# Nanobody contacts on a GGDEF domain-containing protein

This site on a GGDEF domain-containing protein from Alphaproteobacteria mixes nonpolar side chains with charged groups and exposed backbone, spread over strands, helices and loops. A binder must fit that uneven surface and make up for any hydrogen bonds to water that it displaces. Nothing here is measured: all structures and outcomes come from computational prediction.

Target sequence: MTHVLAHMEGLTTPSLIVLHLVNADDIRRRLGRNALDGVLIHVSSVIDTILEPTDVAGSLGGNDFGLIQLVSDLTLAQNKAKDLVQAIAAAPFQWQGKITPLETMAGVATLATTETPEAALIAADKDLISGPGFISGEDETP

Starting nanobody: EVQLVESGGGVVQPGGSLRLSCVASRITFSLIIMAWYRQTPGNQRDWLATINPIFPPKYADSVKGRFTVSRDNAKNTVYLQMNSLRPEDTALYYCRDYVNDYWGQGTLVTVSS

The two are predicted to dock like this:
């Protein structure tokens, strides 16, 4: 009788996903603080709909959100981040009868390579900034 | 090396309360993600609650509203306040450090008349 020995499954460790609402400043500028507050509540509720039971999510302040996957790896975190961005885009917010599109980007970090929550946040933010589609908010002088 | 030590278990009557402690040694500010589990003989460990330094704690449905997890960073300690205890809560209770994947030895809670 020969058993197929599985290679060691990859190590699992908590992962952090950071979501950034790319058009938050535009929403606040055009529609005001109350509209942005409504958007942030809406985004939180969309995130909640796709959490696993052990996932932990919340606001990171400003226009950023975080999700911790307790049993994770880089691939699982990247897949969840993609799902979150897609779910938010598929659930647009409506303000005073007007559809307000939501644009988010995500970055991920595993805690296997970081020592503190601050380091993990920095690593996830660097991943987010390095991703395709990140655009600096530079305005050219007229 | 990391060492986690649970304490505060004991015998209590139904409806009673206990507060468990999990003290982490050799982890300077490393209580990043801590969880409580419990286990009855012959069964797997059941997740109960998770605390982290970023977000509010999360609870399993079976203990939500009765158990509260909290942290005292100055003492490197995580607590589990257990209220309205039931005989079904009788178990060996463990804390777990998810970042370093360490478990404590467990502390026994017995809820009986």
């Amino acid at each position: 009788m020969t058993h197929v020995l599985a290679h060691m499954e990859g190590l699992t460790t908590p992962s952090l996903i950071v979501l950034h609402l790319v058009n938050a400043d535009d929403i606040r500028r055009r529609l005001g603080r109350n509209a942005l507050d409504g958007v942030l509540i809406h985004v939180s509720s969309v995130i909640d709909t796709i959490l696993e039971p052990t996932d932990v999510a919340g606001s990171l302040g400003g226009n950023d959100f975080g999700l911790i996957q307790l049993v994770s790896d880089l691939t699982l975190a990247q897949n969840k981040a993609k799902d979150l961005v897609q779910a938010i885009a598929a659930a647009p917010f409506q303000w005073q009868g007007k559809i307000t599109p939501l644009e988010t980007m995500a970055g991920v970090a595993t805690l296997a390579t970081t020592e503190t929550p601050e380091a993990a946040l920095i690593a996830a933010d660097k991943d987010l900034i390095s991703g395709p589609g990140f655009i600096s908010g530079e305005d050219e002088t007229p | 090396e990391v060492q986690l030590v649970e304490s505060g278990g004991g015998v209590v009557q139904p409806g009673g309360s206990l507060r468990l402690s999990c003290v982490a040694s050799r982890i300077t500010f490393s209580l990043i993600i801590m969880a409580w589990y419990r286990q009855t003989p012959g069964n797997q460990r059941d997740w109960l609650a998770t605390i982290n330094p970023i977000f509010p704690p999360k609870y399993a449905d079976s203990v939500k509203g009765r158990f509260t997890v909290s942290r005292d960073n100055a003492k490197n300690t995580v607590y589990l306040q257990m209220n309205s205890l039931r005989p079904e809560d009788t178990a060996l209770y463990y804390c777990r450090d998810y970042v370093n994947d360490y478990w404590g030895q467990g502390t026994l809670v017995t809820v009986s008349s």

Numbering is sequential along each chain. Target residues are marked as such, and all others belong to the binder. Each design is built from and compared with the best design so far.

## The CDR loops and their placement

The first design carries Thr50→Ser/Pro53→Tyr in CDR2. The starting nanobody has no reliable placement on the target, so the old contacts are unknown. Predicted binding is reduced, and the swaps are dropped. The variant's placement is also uncertain, leaving no contacts to explain the loss.

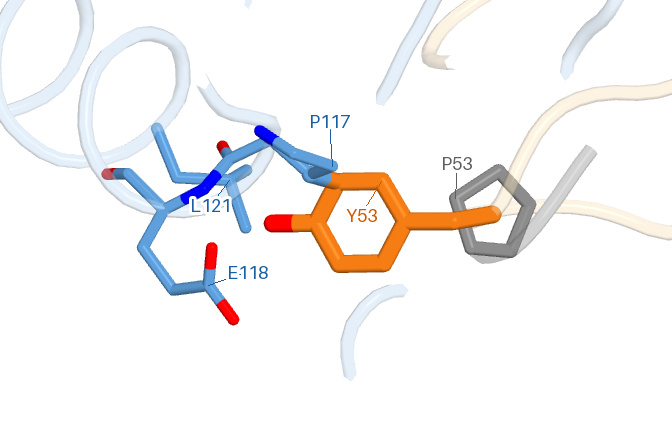
Pro53→Tyr with target Pro117, Glu118 and Leu121, showing the old side chain in gray, the new one in orange and target residues in blue. Each close-up shows one of several predicted models, with close polar atoms joined by dashes; the discussion ignores those that don't recur across predictions.

Ile54→Phe/Lys58→Asp/Val99→Ile changes CDR2 and CDR3, again at residues without known partners. The combination is predicted to impair binding, so the starting sequence stays. No dependable complex emerges to suggest why.

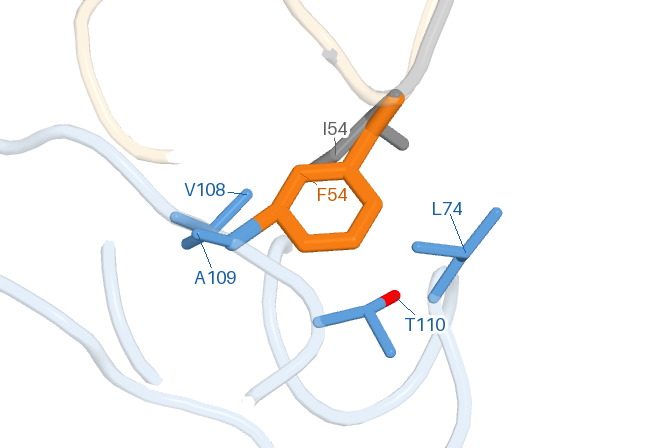
Overlay of Ile54→Phe with target Leu74, Val108, Ala109 and Thr110.

Ser30→Asp/Ile32→Leu/Asn100→His alters CDR1 and CDR3 of the same unplaced nanobody. Predicted binding is improved, and all three swaps are kept. The binder now has a defined position, with Asp30 against target Pro117. Leu32 and His100 make no lasting contact, and no single swap can be credited.

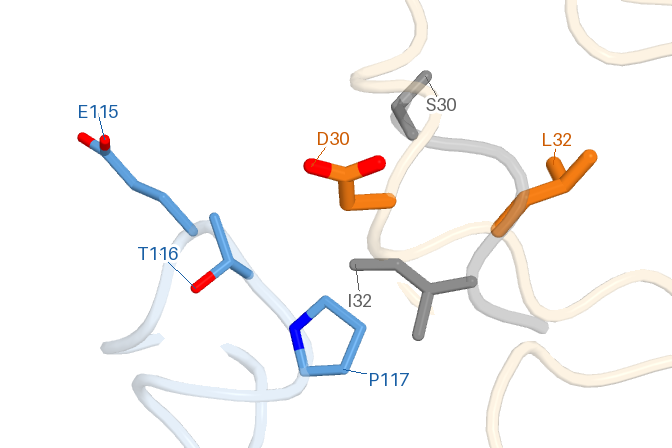
Ser30→Asp/Ile32→Leu with target Glu115, Thr116 and Pro117.

## The nonpolar patch around target Pro14 and Ile68

Ile33→Leu/Val99→Leu replaces two β-branched residues. Ile33 rests on target Pro14 and Leu70, while Val99 only grazes that proline. The result is a predicted gain, and both swaps carry forward. Leu33 adds target Ile68 to its partners, Leu99 reaches target Leu111, and Arg96 gains a salt bridge to target Glu9. Leucine branches farther from the backbone, which may help it reach these nonpolar side chains.

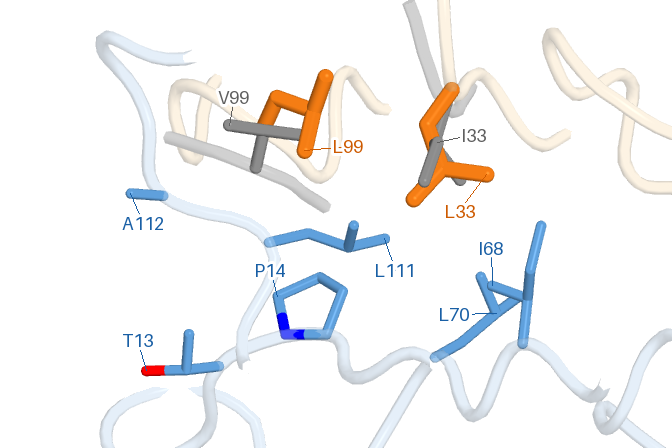
Ile33→Leu/Val99→Leu with target Pro14, Ile68, Leu70 and Leu111.

Next comes Ile54→Leu/Tyr98→Glu. Ile54 lies against target Leu16, Ile68 and Leu121, and Tyr98 covers target Pro14 and Leu70. Predicted affinity is much lower, and the pair is discarded. The binder loses its defined position. Changing two nonpolar contacts at once may be more than this interface tolerates, though the effects cannot be separated.

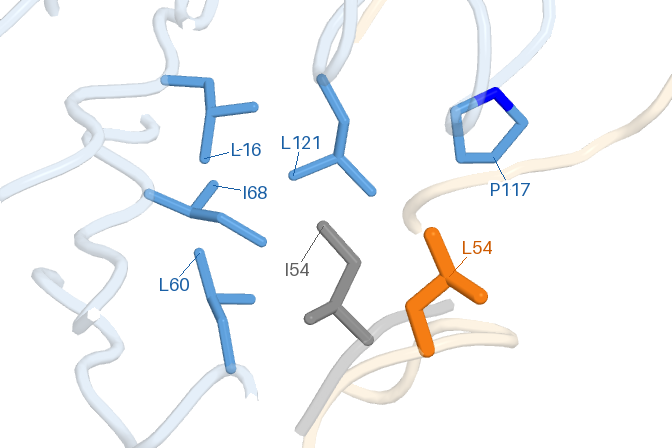
Overlay of Ile54→Leu with target Leu16, Ile68 and Leu121.

## The edges near target Pro117 and His7

Phe29→Ser/Leu32→Phe moves an aromatic ring along CDR1, where neither old residue touches the target consistently. This is predicted to improve binding and becomes the best design so far. Ser29 hydrogen-bonds to the backbone of target Glu115, while Phe32 has no steady partner. Elsewhere, Ile54 meets target Pro117 and Lys58 bonds to the backbone of target Glu52, so some of the benefit may come from the loops settling differently.

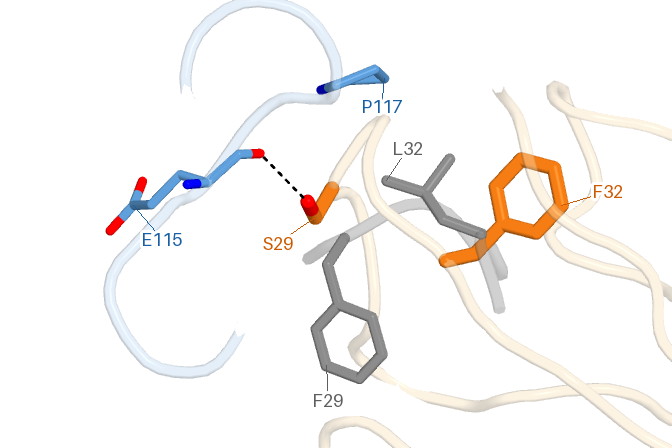
Phe29→Ser/Leu32→Phe with target Glu115 and Pro117.

In Asn52→Thr/Tyr98→Glu/His100→Arg, the outgoing Asn52 touches target Ile68, Tyr98 touches target Leu70, and His100 has no regular partner. Predicted affinity is higher, and the swaps are retained. Glu98 keeps the leucine contact and hydrogen-bonds to target His7, Arg100 meets target Thr113, and Thr52 only brushes the surface. Phe32 gains target Pro117, while Ser29 loses its hydrogen bond and Leu31 leaves target Thr116 and Pro117. A carboxylate is a good partner for histidine and plausibly helps offset those losses.

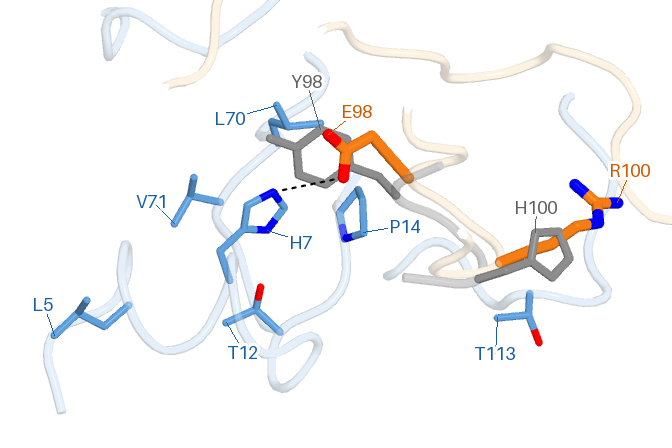
Tyr98→Glu/His100→Arg with target His7, Leu70 and Thr113.

## The target's strands and their flanking loops and helix

Leu33→His/Lys58→Leu changes two kinds of contact. Leu33 sits on target Pro14, Ile68 and Leu70, and Lys58 hydrogen-bonds to the backbone of target Glu52, Pro53 and Asp55. A large predicted loss follows, and neither swap is kept. The complex is no longer well defined. Either could be responsible, since histidine brings polarity to a greasy patch and leucine's side chain cannot donate hydrogen bonds.

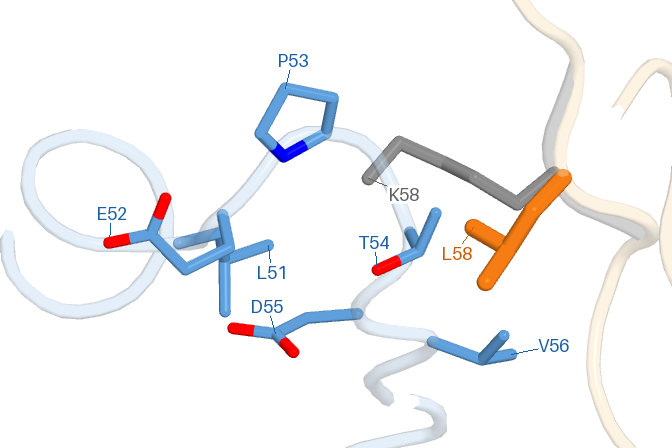
Overlay of Lys58→Leu with target Glu52, Pro53, Asp55 and Val56.

Phe32→Val/Leu33→Asn replaces the ring on target Pro117 and the leucine on target Pro14, Ile68 and Leu70. Predicted binding is sharply reduced, so the design is set aside. It has no trustworthy placement, perhaps because a smaller residue and a polar one leave CDR1 too little nonpolar surface.

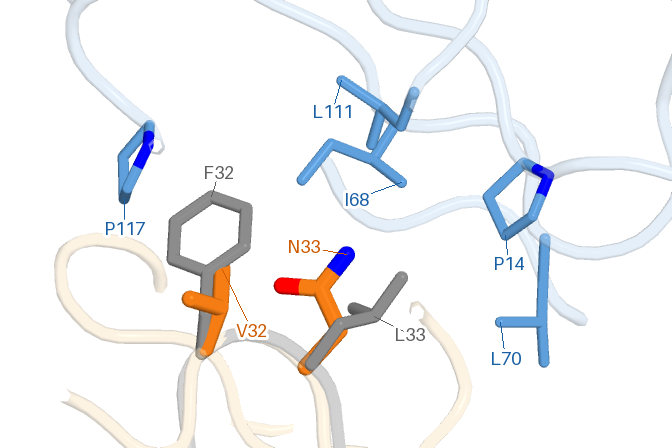
Overlay of Phe32→Val/Leu33→Asn with target Pro14, Ile68, Leu70 and Pro117.

Ile54→Leu/Asp101→Gly acts on Ile54, now touching only target Ile68, and Asp101, which skims target Gly10. The pair gives a predicted gain and is carried forward. Leu54 lies on target Pro117 and Leu121, while Gly101 makes no stable contact. Phe32 adds target Leu111, binder Pro53 meets target Pro117, and Arg96 bonds to the backbone of target Met8, suggesting a closer overall fit. Leu54 and Glu98, earlier a large predicted loss together, now coexist, so their effect appears to depend on the surrounding sequence.

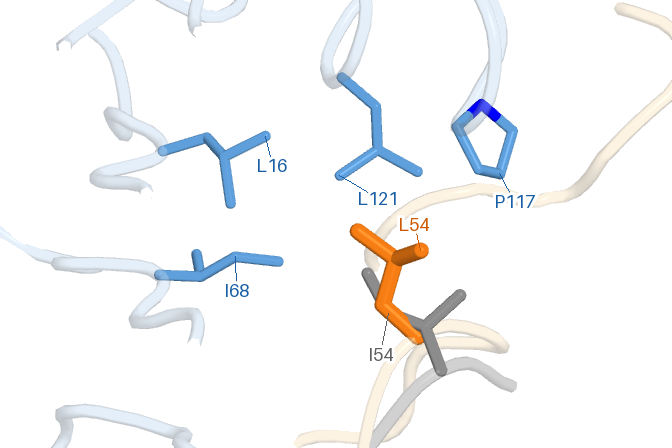
Ile54→Leu with target Leu16, Ile68, Pro117 and Leu121.

Ser29→Thr/Leu54→Val enlarges a residue lightly touching target Thr116 and shortens the one on target Pro117 and Leu121. Predicted affinity is far lower, and both swaps are dropped. Neither new residue holds a contact, and Phe32 loses target Leu111, Thr116 and Ala120. Valine may be too short to reach the helix, although Thr29 could also disturb CDR1.

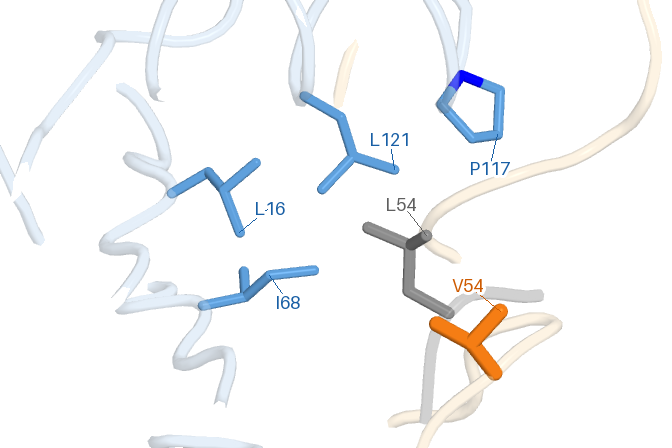
Leu54→Val with target Leu16, Ile68, Pro117 and Leu121.

Asp30→Glu/Phe55→Tyr adds a methylene and a hydroxyl. Asp30 touches target Pro117, while Phe55 nestles among target Leu16, Val56, Ala57, Gly58, Leu60, Gly66, Leu67 and Ile68. These swaps are predicted to impair binding severely and are not adopted. The binder's position becomes uncertain. The two target glycines probably leave a hollow that suits a phenyl ring but offers no room or partner for a hydroxyl, though Glu30 may contribute.

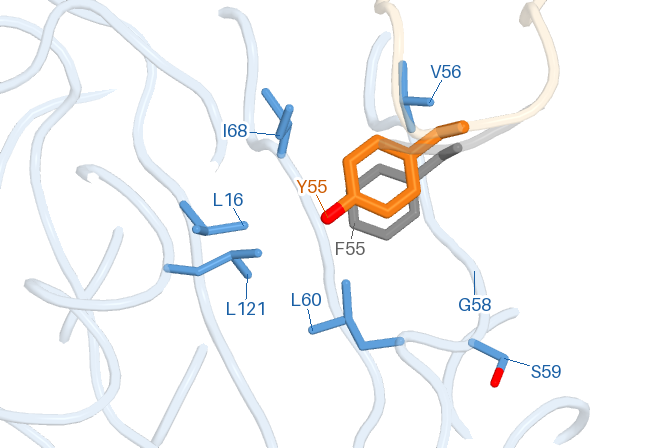
Overlay of Phe55→Tyr with target Leu16, Val56, Gly58, Leu60 and Ile68.

With Phe32→Arg/Thr50→Ser/Leu54→Tyr, three packing residues change. Phe32 covers target Leu111, Thr116, Pro117 and Ala120, Thr50 touches target Val56, and Leu54 meets target Pro117 and Leu121. Predicted binding is greatly reduced, and the best design so far stands. The nanobody docks differently: Arg32 forms salt bridges to target Asp64 and Asp125, Tyr54 hydrogen-bonds to the latter, and Ser50 has no steady partner. These polar contacts apparently do not make up for the earlier nonpolar fit.

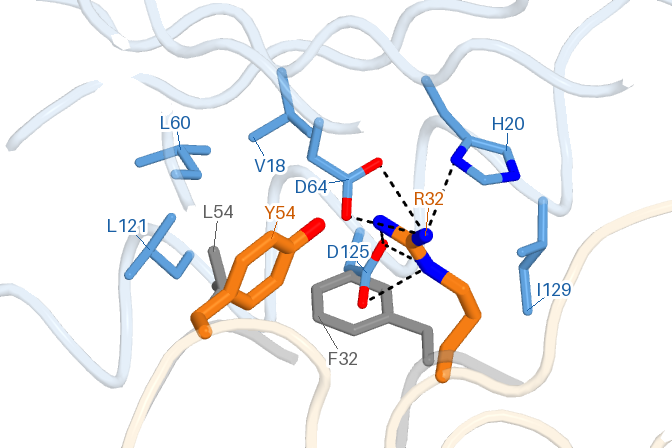
Overlay of Phe32→Arg/Leu54→Tyr with target His20, Asp64, Leu121 and Asp125.

Leu33→Phe/Phe55→His/Lys58→Tyr replaces the leucine on target Pro14, Ile68 and Leu70, the ring over the strands, and the lysine bonded to the backbone of target Pro53 and Asp55. The predicted loss is large, and the swaps are abandoned. No reliable complex remains, plausibly because three anchors change shape or polarity together.

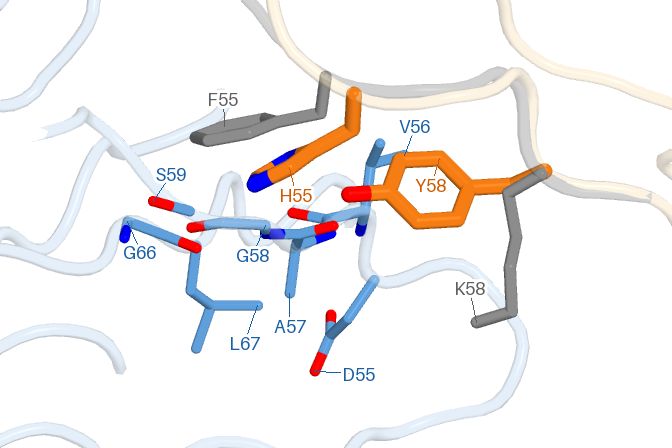
Overlay of Phe55→His/Lys58→Tyr with target Asp55, Val56, Gly58 and Gly66.

Ser29→Tyr/Leu33→Tyr/Thr52→Gln enlarges three side chains. Ser29 grazes target Thr116, Leu33 occupies its usual patch, and Thr52 rests on target Ile68. Predicted affinity is much lower, so none is kept. The binder cannot be placed with confidence. Crowding near target Ile68 is one possible cause.

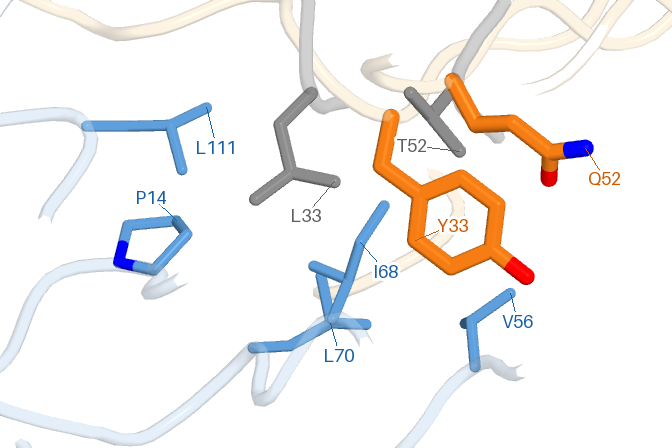
Leu33→Tyr/Thr52→Gln with target Pro14, Val56, Ile68 and Leu70.

## The whole interface

The best design overall is the one completed by Ile54→Leu/Asp101→Gly. Relative to the start it carries Phe29→Ser/Ser30→Asp/Ile32→Phe/Ile33→Leu/Asn52→Thr/Ile54→Leu/Tyr98→Glu/Val99→Leu/Asn100→Arg/Asp101→Gly. Its predicted binding is greatly improved, and its interface is modelled with confidence.

Final sequence: EVQLVESGGGVVQPGGSLRLSCVASRITSDLFLMAWYRQTPGNQRDWLATITPLFPPKYADSVKGRFTVSRDNAKNTVYLQMNSLRPEDTALYYCRDELRGYWGQGTLVTVSS

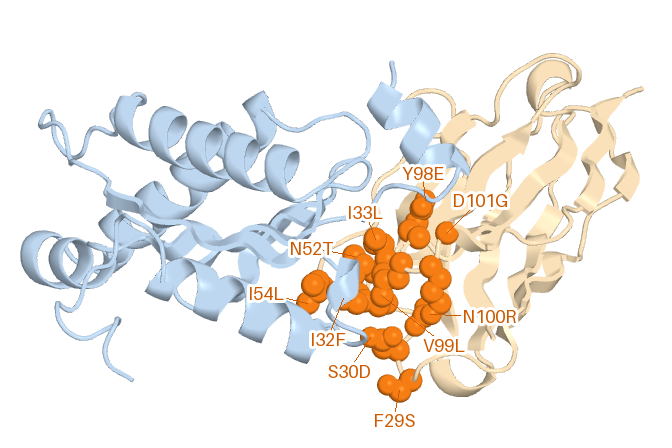
The final complex, with the target in pale blue, the binder in pale orange and side chains that differ from the start as orange spheres.

The predictions favor a nonpolar center: Phe55 on the target's strands, Leu33 on the patch around target Ile68, Phe32 and Leu54 on the helix at target Pro117, and Leu99 on target Leu111. Framework Trp47 and Trp103 extend the packing. Around this center they favor hydrogen bonds, from Lys58 to the backbone of target Pro53 and Asp55, and from Tyr37, Arg96 and Glu98 to target His7.

Because every design combines swaps, preferences at single positions remain inferences. With that caution, the predictions argue against polar or aromatic residues at binder position 33, valine or arginine at 32, valine or tyrosine at 54, a more polar ring at 55, and giving up the lysine at 58.